# Fitting a nanobody to a MerR-type protein

How can a binder cover oily side chains without stranding the charged groups beside them, away from water? This site on an HTH merR-type domain-containing protein from Lactobacillaceae poses that problem: its helices set aspartates and glutamates among nonpolar residues. Every structure here is a prediction, and every binding outcome is inferred from those structures, not measured.

Target: MAYSIGQVAEKTGLSSYTLRYYDKEGLMPFVHRGNGGRREFTENDMDFVDLISCLKETGMSLKEIRDFVKYVNGRQYYFGRTISYV

Starting nanobody: QVKLEESGGGLVQAGGSLRLSCAASGRLEEYMGMGWFRQTPGKERELVAAIVLVVDITHYADSVKGRFTISRDNAKSTVYLQMNSLKPEDTAVYYCAARRRLSLRLYWGPGTQVTVSS

Modelled complex:
């Protein structure tokens, strides 16, 4: 149940360039590298990437998005489950 | 096929309030985010307020923070913009916009005029 970066690009509509940029800027700390060092995205990771792109579209800065990702990644706040308004 | 329909626009005096509604086709759970943009003649559309529906995170333009509130009603498949303490500079056509999950395409409503007289 792992997707390559190219498959995530296909499913989200983002370019692979954009996804690598997100990774370089620390917006995807949750993504593992599997055997061979390739990024492996779960379905939850793909939904989270889609969320990040939406936050970017609303005008959140990279810093704000990083802070959000760091906050929820460690606290089991995914896709509205028990997340309060921020 | 996404259809958005705004309502609640009109003429109001400065200091007054209006509530805009955007009814969306289907269920709100189908959307990643929705928001309100506004446009005055000769200018580009600007973001006013947005809600990322899957996580209920809201974002506001600096010019409207503290005065405008975006909210949702899942049962009515509707997103609202409560506009308080209105100023003449809030005069614009207000557009609802929506984005589906796993898609970058934005869908737009036809817009509703808000006019704030001094």
């Amino acid at each position: 149940m792992a997707y390559s970066i190219g498959q995530v690009a296909e499913k989200t509509g983002l370019s692979s360039y954009t996804l690598r940029y997100y990774d370089k800027e620390g917006l995807m700390p949750f993504v593992h590298r599997g055997n061979g060092g390739r990024r492996e995205f779960t379905e939850n990771d793909m939904d989270f990437v889609d969320l990040i792109s939406c936050l970017k579209e609303t005008g959140m800065s990279l810093k704000e998005i990083r802070d959000f990702v760091k906050y929820v990644n460690g606290r089991q706040y995914y896709f509205g489950r028990t997340i309060s308004y921020v | 096929q996404v259809k958005l329909e705004e309502s609640g626009g009109g003429l109001v005096q400065a200091g007054g309030s209006l509530r805009l509604s955007c009814a969306a086709s289907g269920r709100l759970e189908e959307y990643m985010g929705m928001g309100w943009f506004r446009q005055t003649p000769g200018k580009e559309r600007e973001l006013v307020a947005a809600i990322v529906l899957v996580v209920d995170i809201t974002h506001y333009a600096d010019s409207v923070k503290g005065r405008f509130t975006i909210s949702r009603d899942n049962a009515k498949s509707t997103v609202y913009l409560q506009m308080n303490s209105l100023k003449p500079e809030d005069t614009a056509v207000y557009y609802c916009a929506a984005r589906r999950r796993l898609s970058l395409r934005l869908y737009w409503g036809p817009g509703t005029q808000v006019t704030v007289s001094s």

Numbering is sequential along each chain, not by an antibody scheme. CDR1, CDR2 and CDR3 are the nanobody's binding loops. Each variant is built on and compared with the running best, initially the starting nanobody.

## 1. D56F + L104F

Binder Asp56 in CDR2 has no steady contact, while Leu104 in CDR3 rests on target loop residues Gly13 and Leu14. Predicted affinity is about unchanged, and neither replacement is kept. The pose shifts, Phe104 meets target Thr12, Met46, Val49 and Asp50, and Phe56 finds no steady partner. The ring at 104 seems to trade one patch for a comparable one.

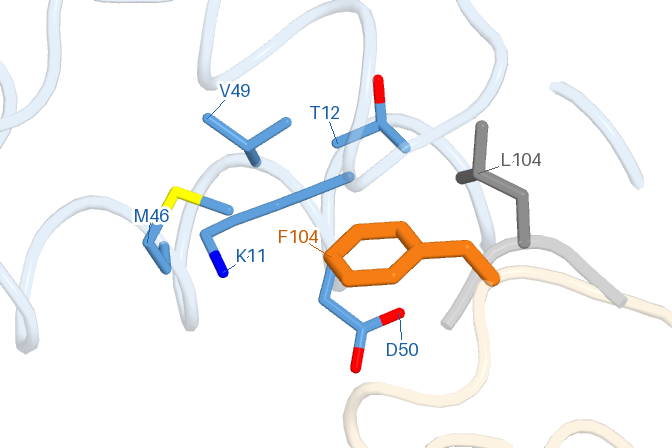
L104F near target Thr12, Met46, Val49 and Asp50, with the old binder laid onto the new pose (old side chain gray, new orange, target blue). Each close-up shows one of several predicted models, with close polar atoms joined by dashes; some don't hold up in repeat predictions, and the text doesn't count them.

## 2. V55S + H59Y

In CDR2, Val55 touches target Leu51 and Phe79, and His59 lies against target Thr58, hydrogen-bonding to its backbone. Predicted affinity falls. No reliable pose emerges, but serine may sacrifice nonpolar contact, or tyrosine may fit poorly.

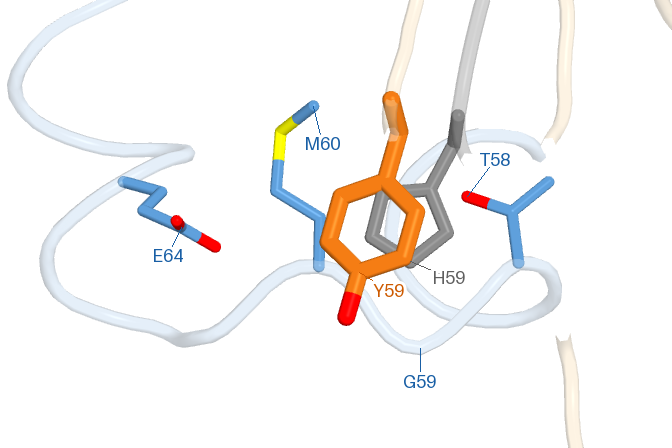
H59Y beside target Thr58, Gly59 and Met60.

## 3. V55I + R99F

Binder Val55 covers target Leu51 and Phe79. Arg99 in CDR3 forms salt bridges with target Asp50 and Glu57, hydrogen-bonds to Ser53 and touches Cys54. The pair is predicted to weaken binding. The new contacts are uncertain, though losing arginine's charge seems a likelier cause than slightly enlarging valine.

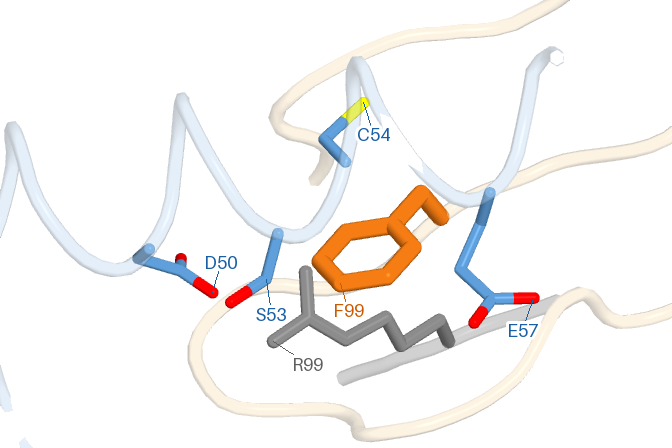
R99F with target Asp50, Ser53, Cys54 and Glu57.

## 4. R99N + L104F

Binder Arg99 pairs with target Asp50 and Glu57, and Leu104 sits on target Gly13 and Leu14. Predicted affinity falls, and the binder has no dependable placement. Phe104 is tolerated in variant 1, so suspicion rests on the short, neutral asparagine.

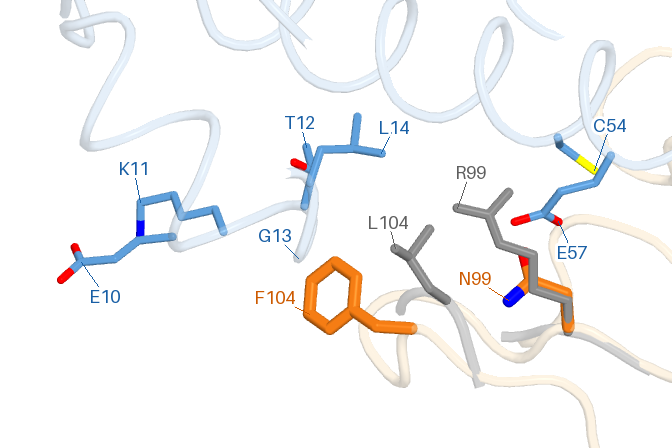
R99N + L104F laid onto the earlier pose, near target Thr12, Leu14, Cys54 and Glu57.

## 5. E29D + R101P

Glu29 in CDR1 lacks a steady partner, and Arg101 in CDR3 only grazes target Asp50. Predicted affinity holds roughly level, so the running best stays. Asp29 brushes target Val86 and Pro101 still grazes Asp50, suggesting that both positions are peripheral.

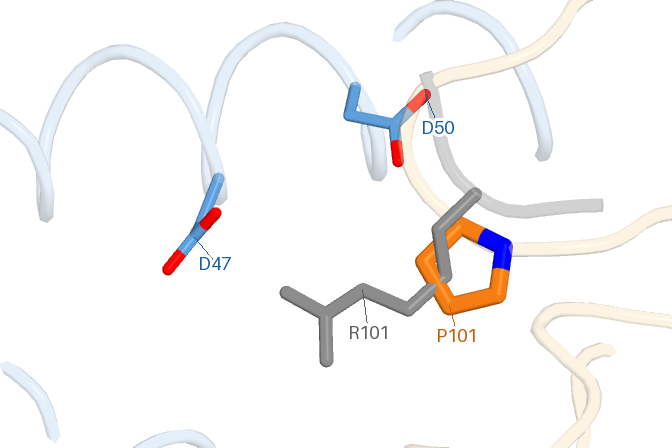
R101P near target Asp47 and Asp50.

## 6. A50K + R101Y + L102A

Ala50 in CDR2 touches target Thr58, and binder Arg101 skims target Asp50. Leu102 in CDR3 contacts target Thr12 and Asp50, its backbone hydrogen-bonding to the latter. Together the replacements are predicted to weaken binding. No trustworthy pose remains; lysine may crowd Thr58, or alanine may leave a gap.

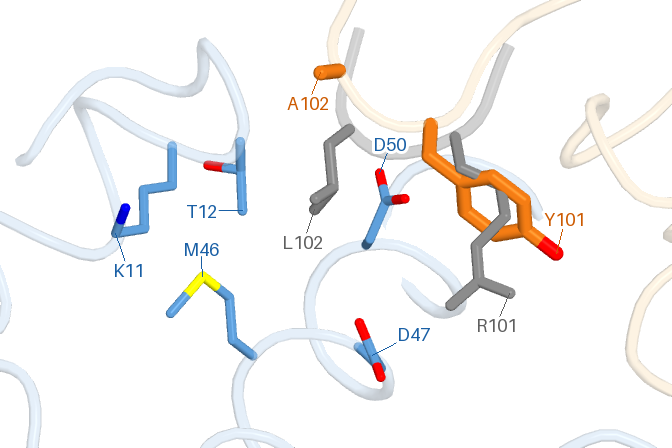
R101Y + L102A laid onto the earlier pose, near target Thr12, Asp47 and Asp50.

## 7. E29F + R101K

Binder Glu29 makes no lasting contact, and Arg101 just reaches target Asp50. There is little change in predicted affinity, and the variant is set aside. Phe29 stays unengaged and Lys101 grazes Asp50, again suggesting minor roles, although binder Val55 loses target Phe79.

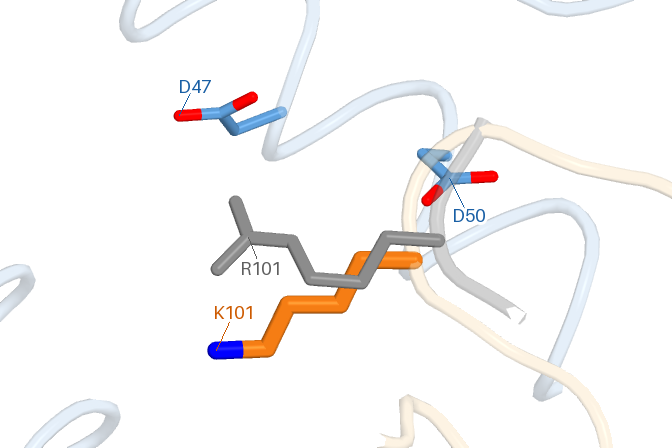
R101K beside target Asp47 and Asp50.

## 8. L102R + L106R

In CDR3, Leu102 lies against target Thr12 and Asp50, while Leu106 has no steady contact. Predicted affinity rises, and this becomes the running best.

Arg102 forms salt bridges with target Glu43 and Asp47, hydrogen-bonds to the Glu43 backbone and leans on Met46, keeping its own backbone bond to Asp50. Arg106 only brushes target Glu57, and binder Val55 loses target Phe79. Matching the acidic helix with Arg102 probably explains the gain, but neither replacement is tested alone.

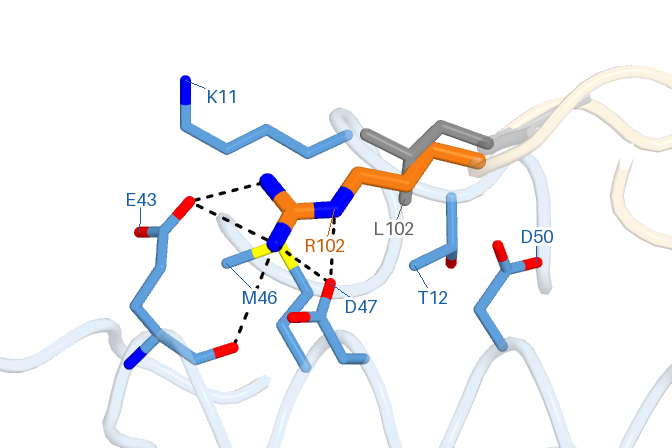
L102R with target Glu43, Met46, Asp47 and Asp50.

## 9. R102M + L104Y

Binder Arg102 pairs with target Glu43 and Asp47, and Leu104 covers target Gly13 and Leu14. This variant is predicted to weaken binding. Met102 keeps the backbone bond but swaps the salt bridges for contact with target Lys11, Thr12 and Asp50, while Tyr104 touches only Gly13. Lost charge pairing is a plausible cause, perhaps alongside poorer loop contact.

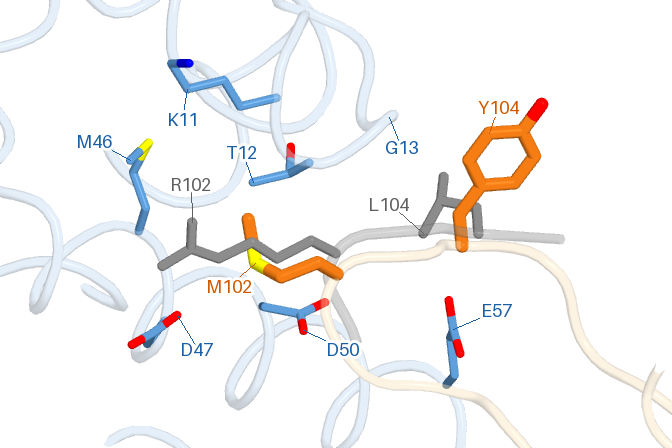
R102M + L104Y near target Lys11, Thr12, Gly13 and Asp50.

## 10. V52E + D56S + L104Y

Val52 in CDR2 nestles against target Cys54 and Leu55. Binder Asp56 has no steady partner, and Leu104 meets target Gly13 and Leu14. Predicted affinity falls sharply, with no credible pose. Burying glutamate against a nonpolar patch is probably costly, though the other replacements may contribute.

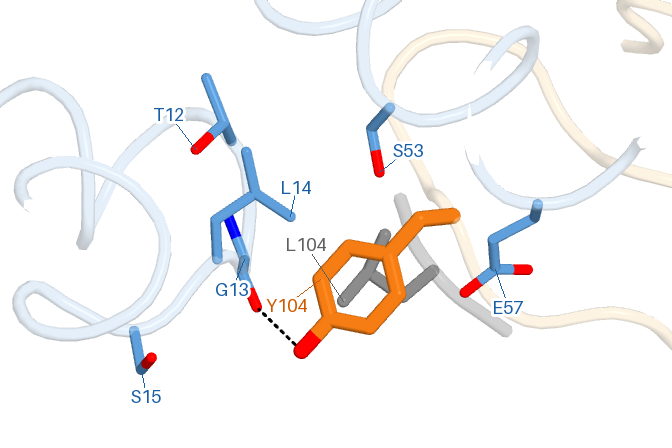
L104Y beside target Thr12, Gly13 and Leu14.

## 11. R99V + R102Y

Binder Arg99 engages target Asp50 and Glu57, and Arg102 engages Glu43 and Asp47. Replacing both is predicted to weaken binding greatly. The pose is unresolved, but neutral side chains would leave these acids without their positive partners.

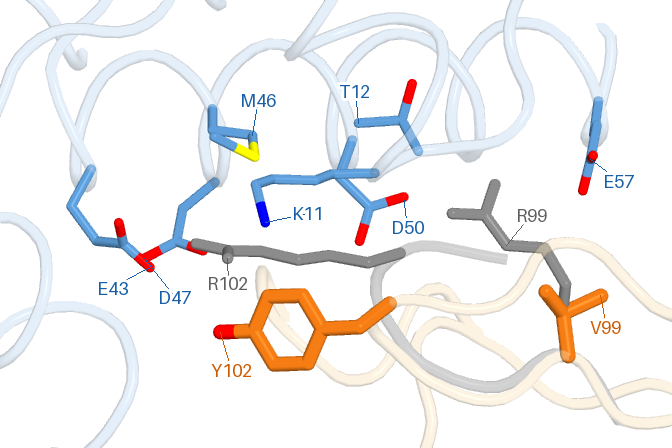
R99V + R102Y laid onto the earlier pose, near target Glu43, Asp47, Asp50 and Glu57.

## 12. R101K + R102H

Binder Arg101 skims target Asp50, whereas Arg102 bridges to Glu43 and Asp47. Predicted affinity falls, and no placement is convincing. Since Lys101 is tolerated in variant 7, the shorter, mostly neutral histidine is the likelier cause.

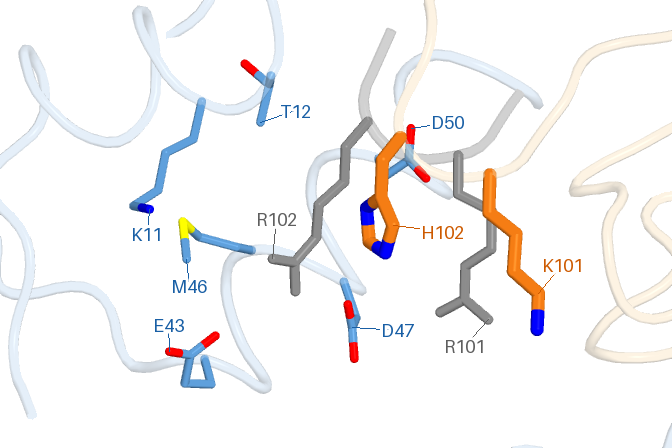
R101K + R102H with target Glu43, Asp47 and Asp50.

## 13. M32Q + V55G

Met32 in CDR1 lies across target Asp50, Leu51 and Cys54, and binder Val55 also touches Leu51. The result is a fall in predicted affinity. Gln32 hydrogen-bonds to Asp50 and retains Cys54, but Gly55 has no steady contact. Neither now covers Leu51, a loss that may outweigh the new bond.

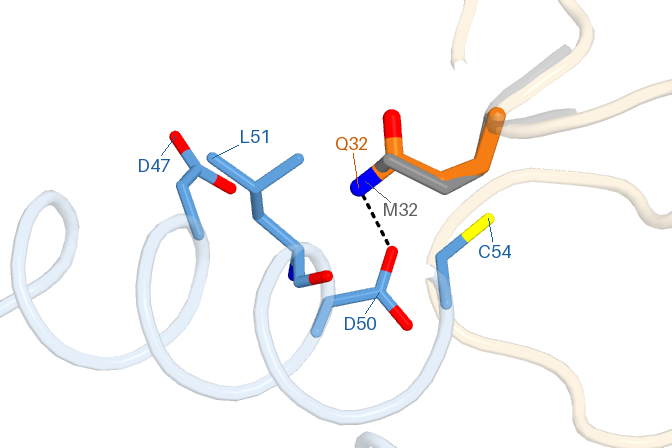
M32Q against target Asp50, Leu51 and Cys54.

## 14. R99D + R102K

Binder Arg99 pairs with target Asp50 and Glu57, and Arg102 with Glu43 and Asp47. Predicted affinity falls steeply, leaving no reliable pose. Asp99 would probably repel the target's acids, and lysine, though positive, may not reproduce arginine's reach and hydrogen bonding.

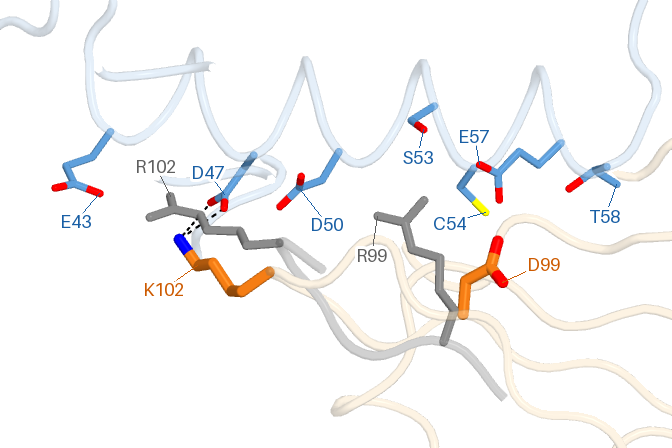
R99D + R102K near target Glu43, Asp47, Asp50 and Glu57.

## 15. S103N + L104V

In CDR3, Ser103 lightly touches target Thr12 and Asp50, and Leu104 rests on Gly13 and Leu14. The pair is predicted to strengthen binding and joins the running best.

Asn103 remains marginal. Val104 keeps the loop contacts and adds a backbone-to-backbone hydrogen bond with target Thr12. A smaller side chain may let the main chains approach, although Asn103 could also help shape CDR3.

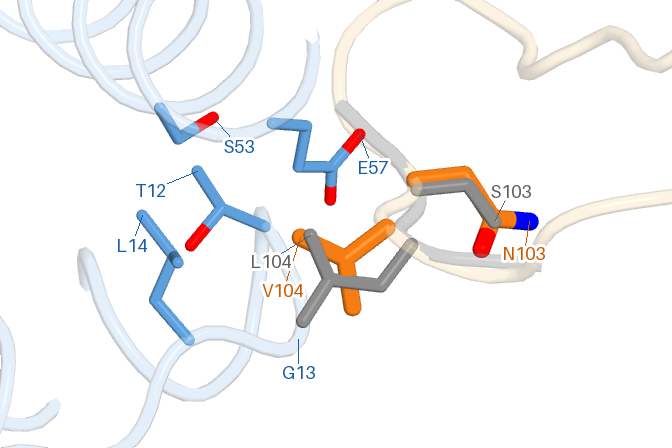
S103N + L104V beside target Thr12, Gly13 and Leu14.

## 16. R102P + V104L

Besides its salt bridges, binder Arg102 bonds through its backbone to target Asp50, as Val104 does to target Thr12. A large fall in predicted affinity follows, with no dependable pose. Proline has neither a charge nor a backbone NH, so it probably costs more than the return to leucine.

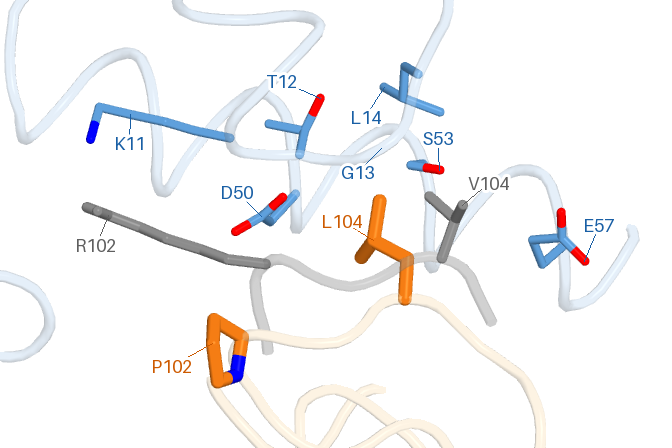
R102P + V104L with target Thr12, Gly13, Leu14 and Asp50.

## 17. E29F + A50K

Binder Glu29 has no steady partner, and binder Ala50 sits against target Thr58. These replacements are predicted to weaken binding severely. The pose is uncertain, but Phe29 is tolerated in variant 7, whereas Lys50 also accompanies the loss in variant 6. There may be no room for a long, charged side chain here.

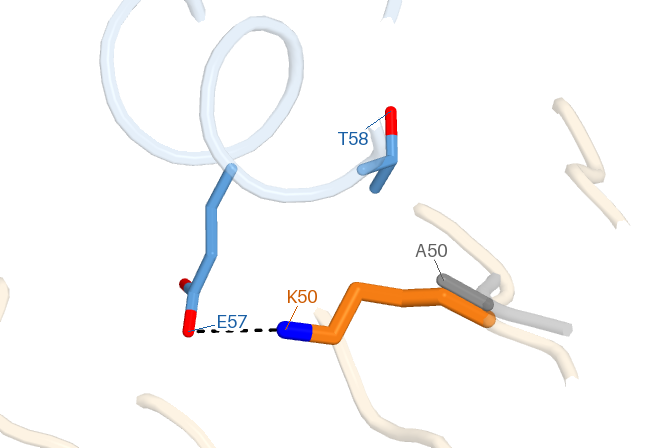
A50K beside target Glu57 and Thr58.

## 18. R99F + R102K

Binder Arg99 and Arg102 span the target's acids from Glu43 to Glu57. Predicted affinity falls far below the running best's, and the binder cannot be reliably placed. As in variant 14, lysine at 102 seems insufficient once Arg99 is gone, but the individual costs remain unknown.

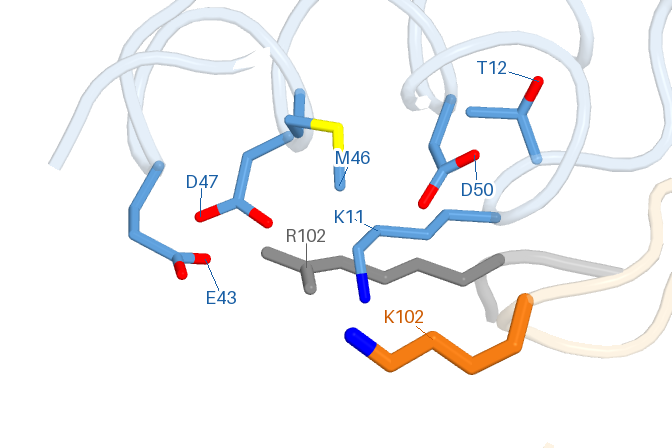
R102K near target Glu43, Met46, Asp47 and Asp50.

## 19. E29S + H59Q + R101K

Binder Glu29 is unengaged, His59 rests on target Thr58 and Gly59, and binder Arg101 grazes target Asp50. Predicted affinity rises, and all three replacements are carried forward.

Ser29 remains unengaged, Gln59 touches Thr58, and Lys101 still grazes Asp50. Elsewhere, binder Arg106 takes over the salt bridge to target Glu57 from Arg99, which also loses target Cys54. Binder Ile57 gains target Met60, while binder Val54 loses target Phe79. These mixed changes do not clearly explain the gain.

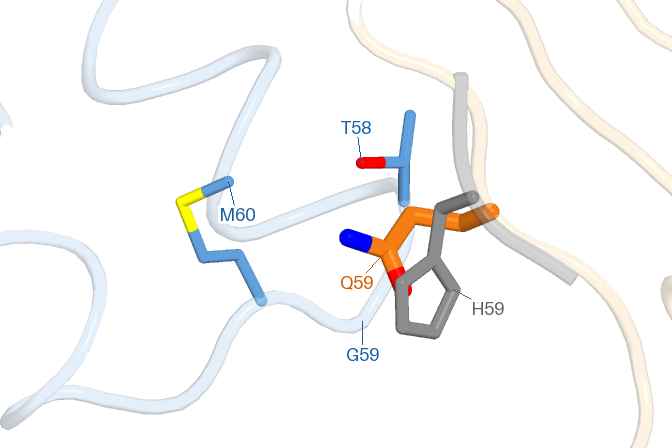
H59Q with target Thr58, Gly59 and Met60.

## The resulting design

Variant 19 is the overall best, carrying E29S + H59Q + R101K + L102R + S103N + L104V + L106R. Its predicted affinity is far above the starting nanobody's, although confidence in the modelled interface is moderate.

Final nanobody: QVKLEESGGGLVQAGGSLRLSCAASGRLSEYMGMGWFRQTPGKERELVAAIVLVVDITQYADSVKGRFTISRDNAKSTVYLQMNSLKPEDTAVYYCAARRKRNVRRYWGPGTQVTVSS

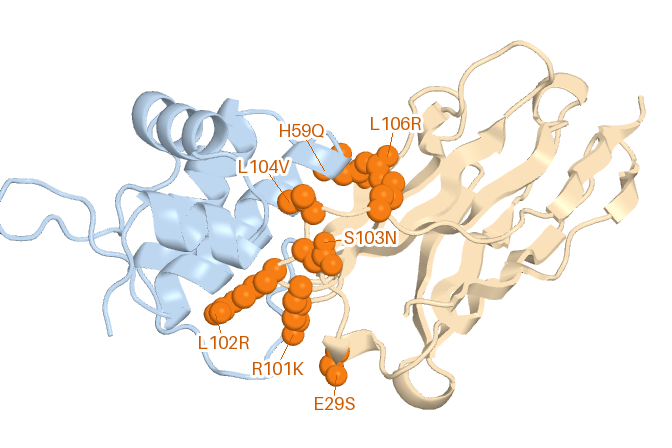
The final complex, with the target pale blue, the binder pale orange and side chains that differ from the start as orange spheres.

## What this target wants from a binder

The predictions favor arginines in CDR3 facing the acidic helix: Arg99 for target Asp50 and Ser53, and Arg102 for target Glu43 and Asp47. Every variant that removes either has lower predicted affinity, though always alongside another replacement. Binder Arg106 adds a partner for target Glu57. Backbone bonds also appear useful, from binder position 102 to target Asp50 and from a compact Val104 to target Thr12.

Beside these charges, the predictions favor nonpolar cover. Binder Met32, Val52, Val55 and Ile57 lie over target Leu51, Cys54, Leu55, Met60 and Phe68, while the binder's small Ala50 joins Gln59 and framework Leu47 around target Thr58. Binder positions 29 and 101 seem to accept varied side chains.

The predictions argue against charge at binder positions 50 and 52, serine or glycine at 55, neutral or acidic replacements for Arg99, and giving up Arg102, particularly for a residue such as proline that cannot donate the backbone hydrogen bond.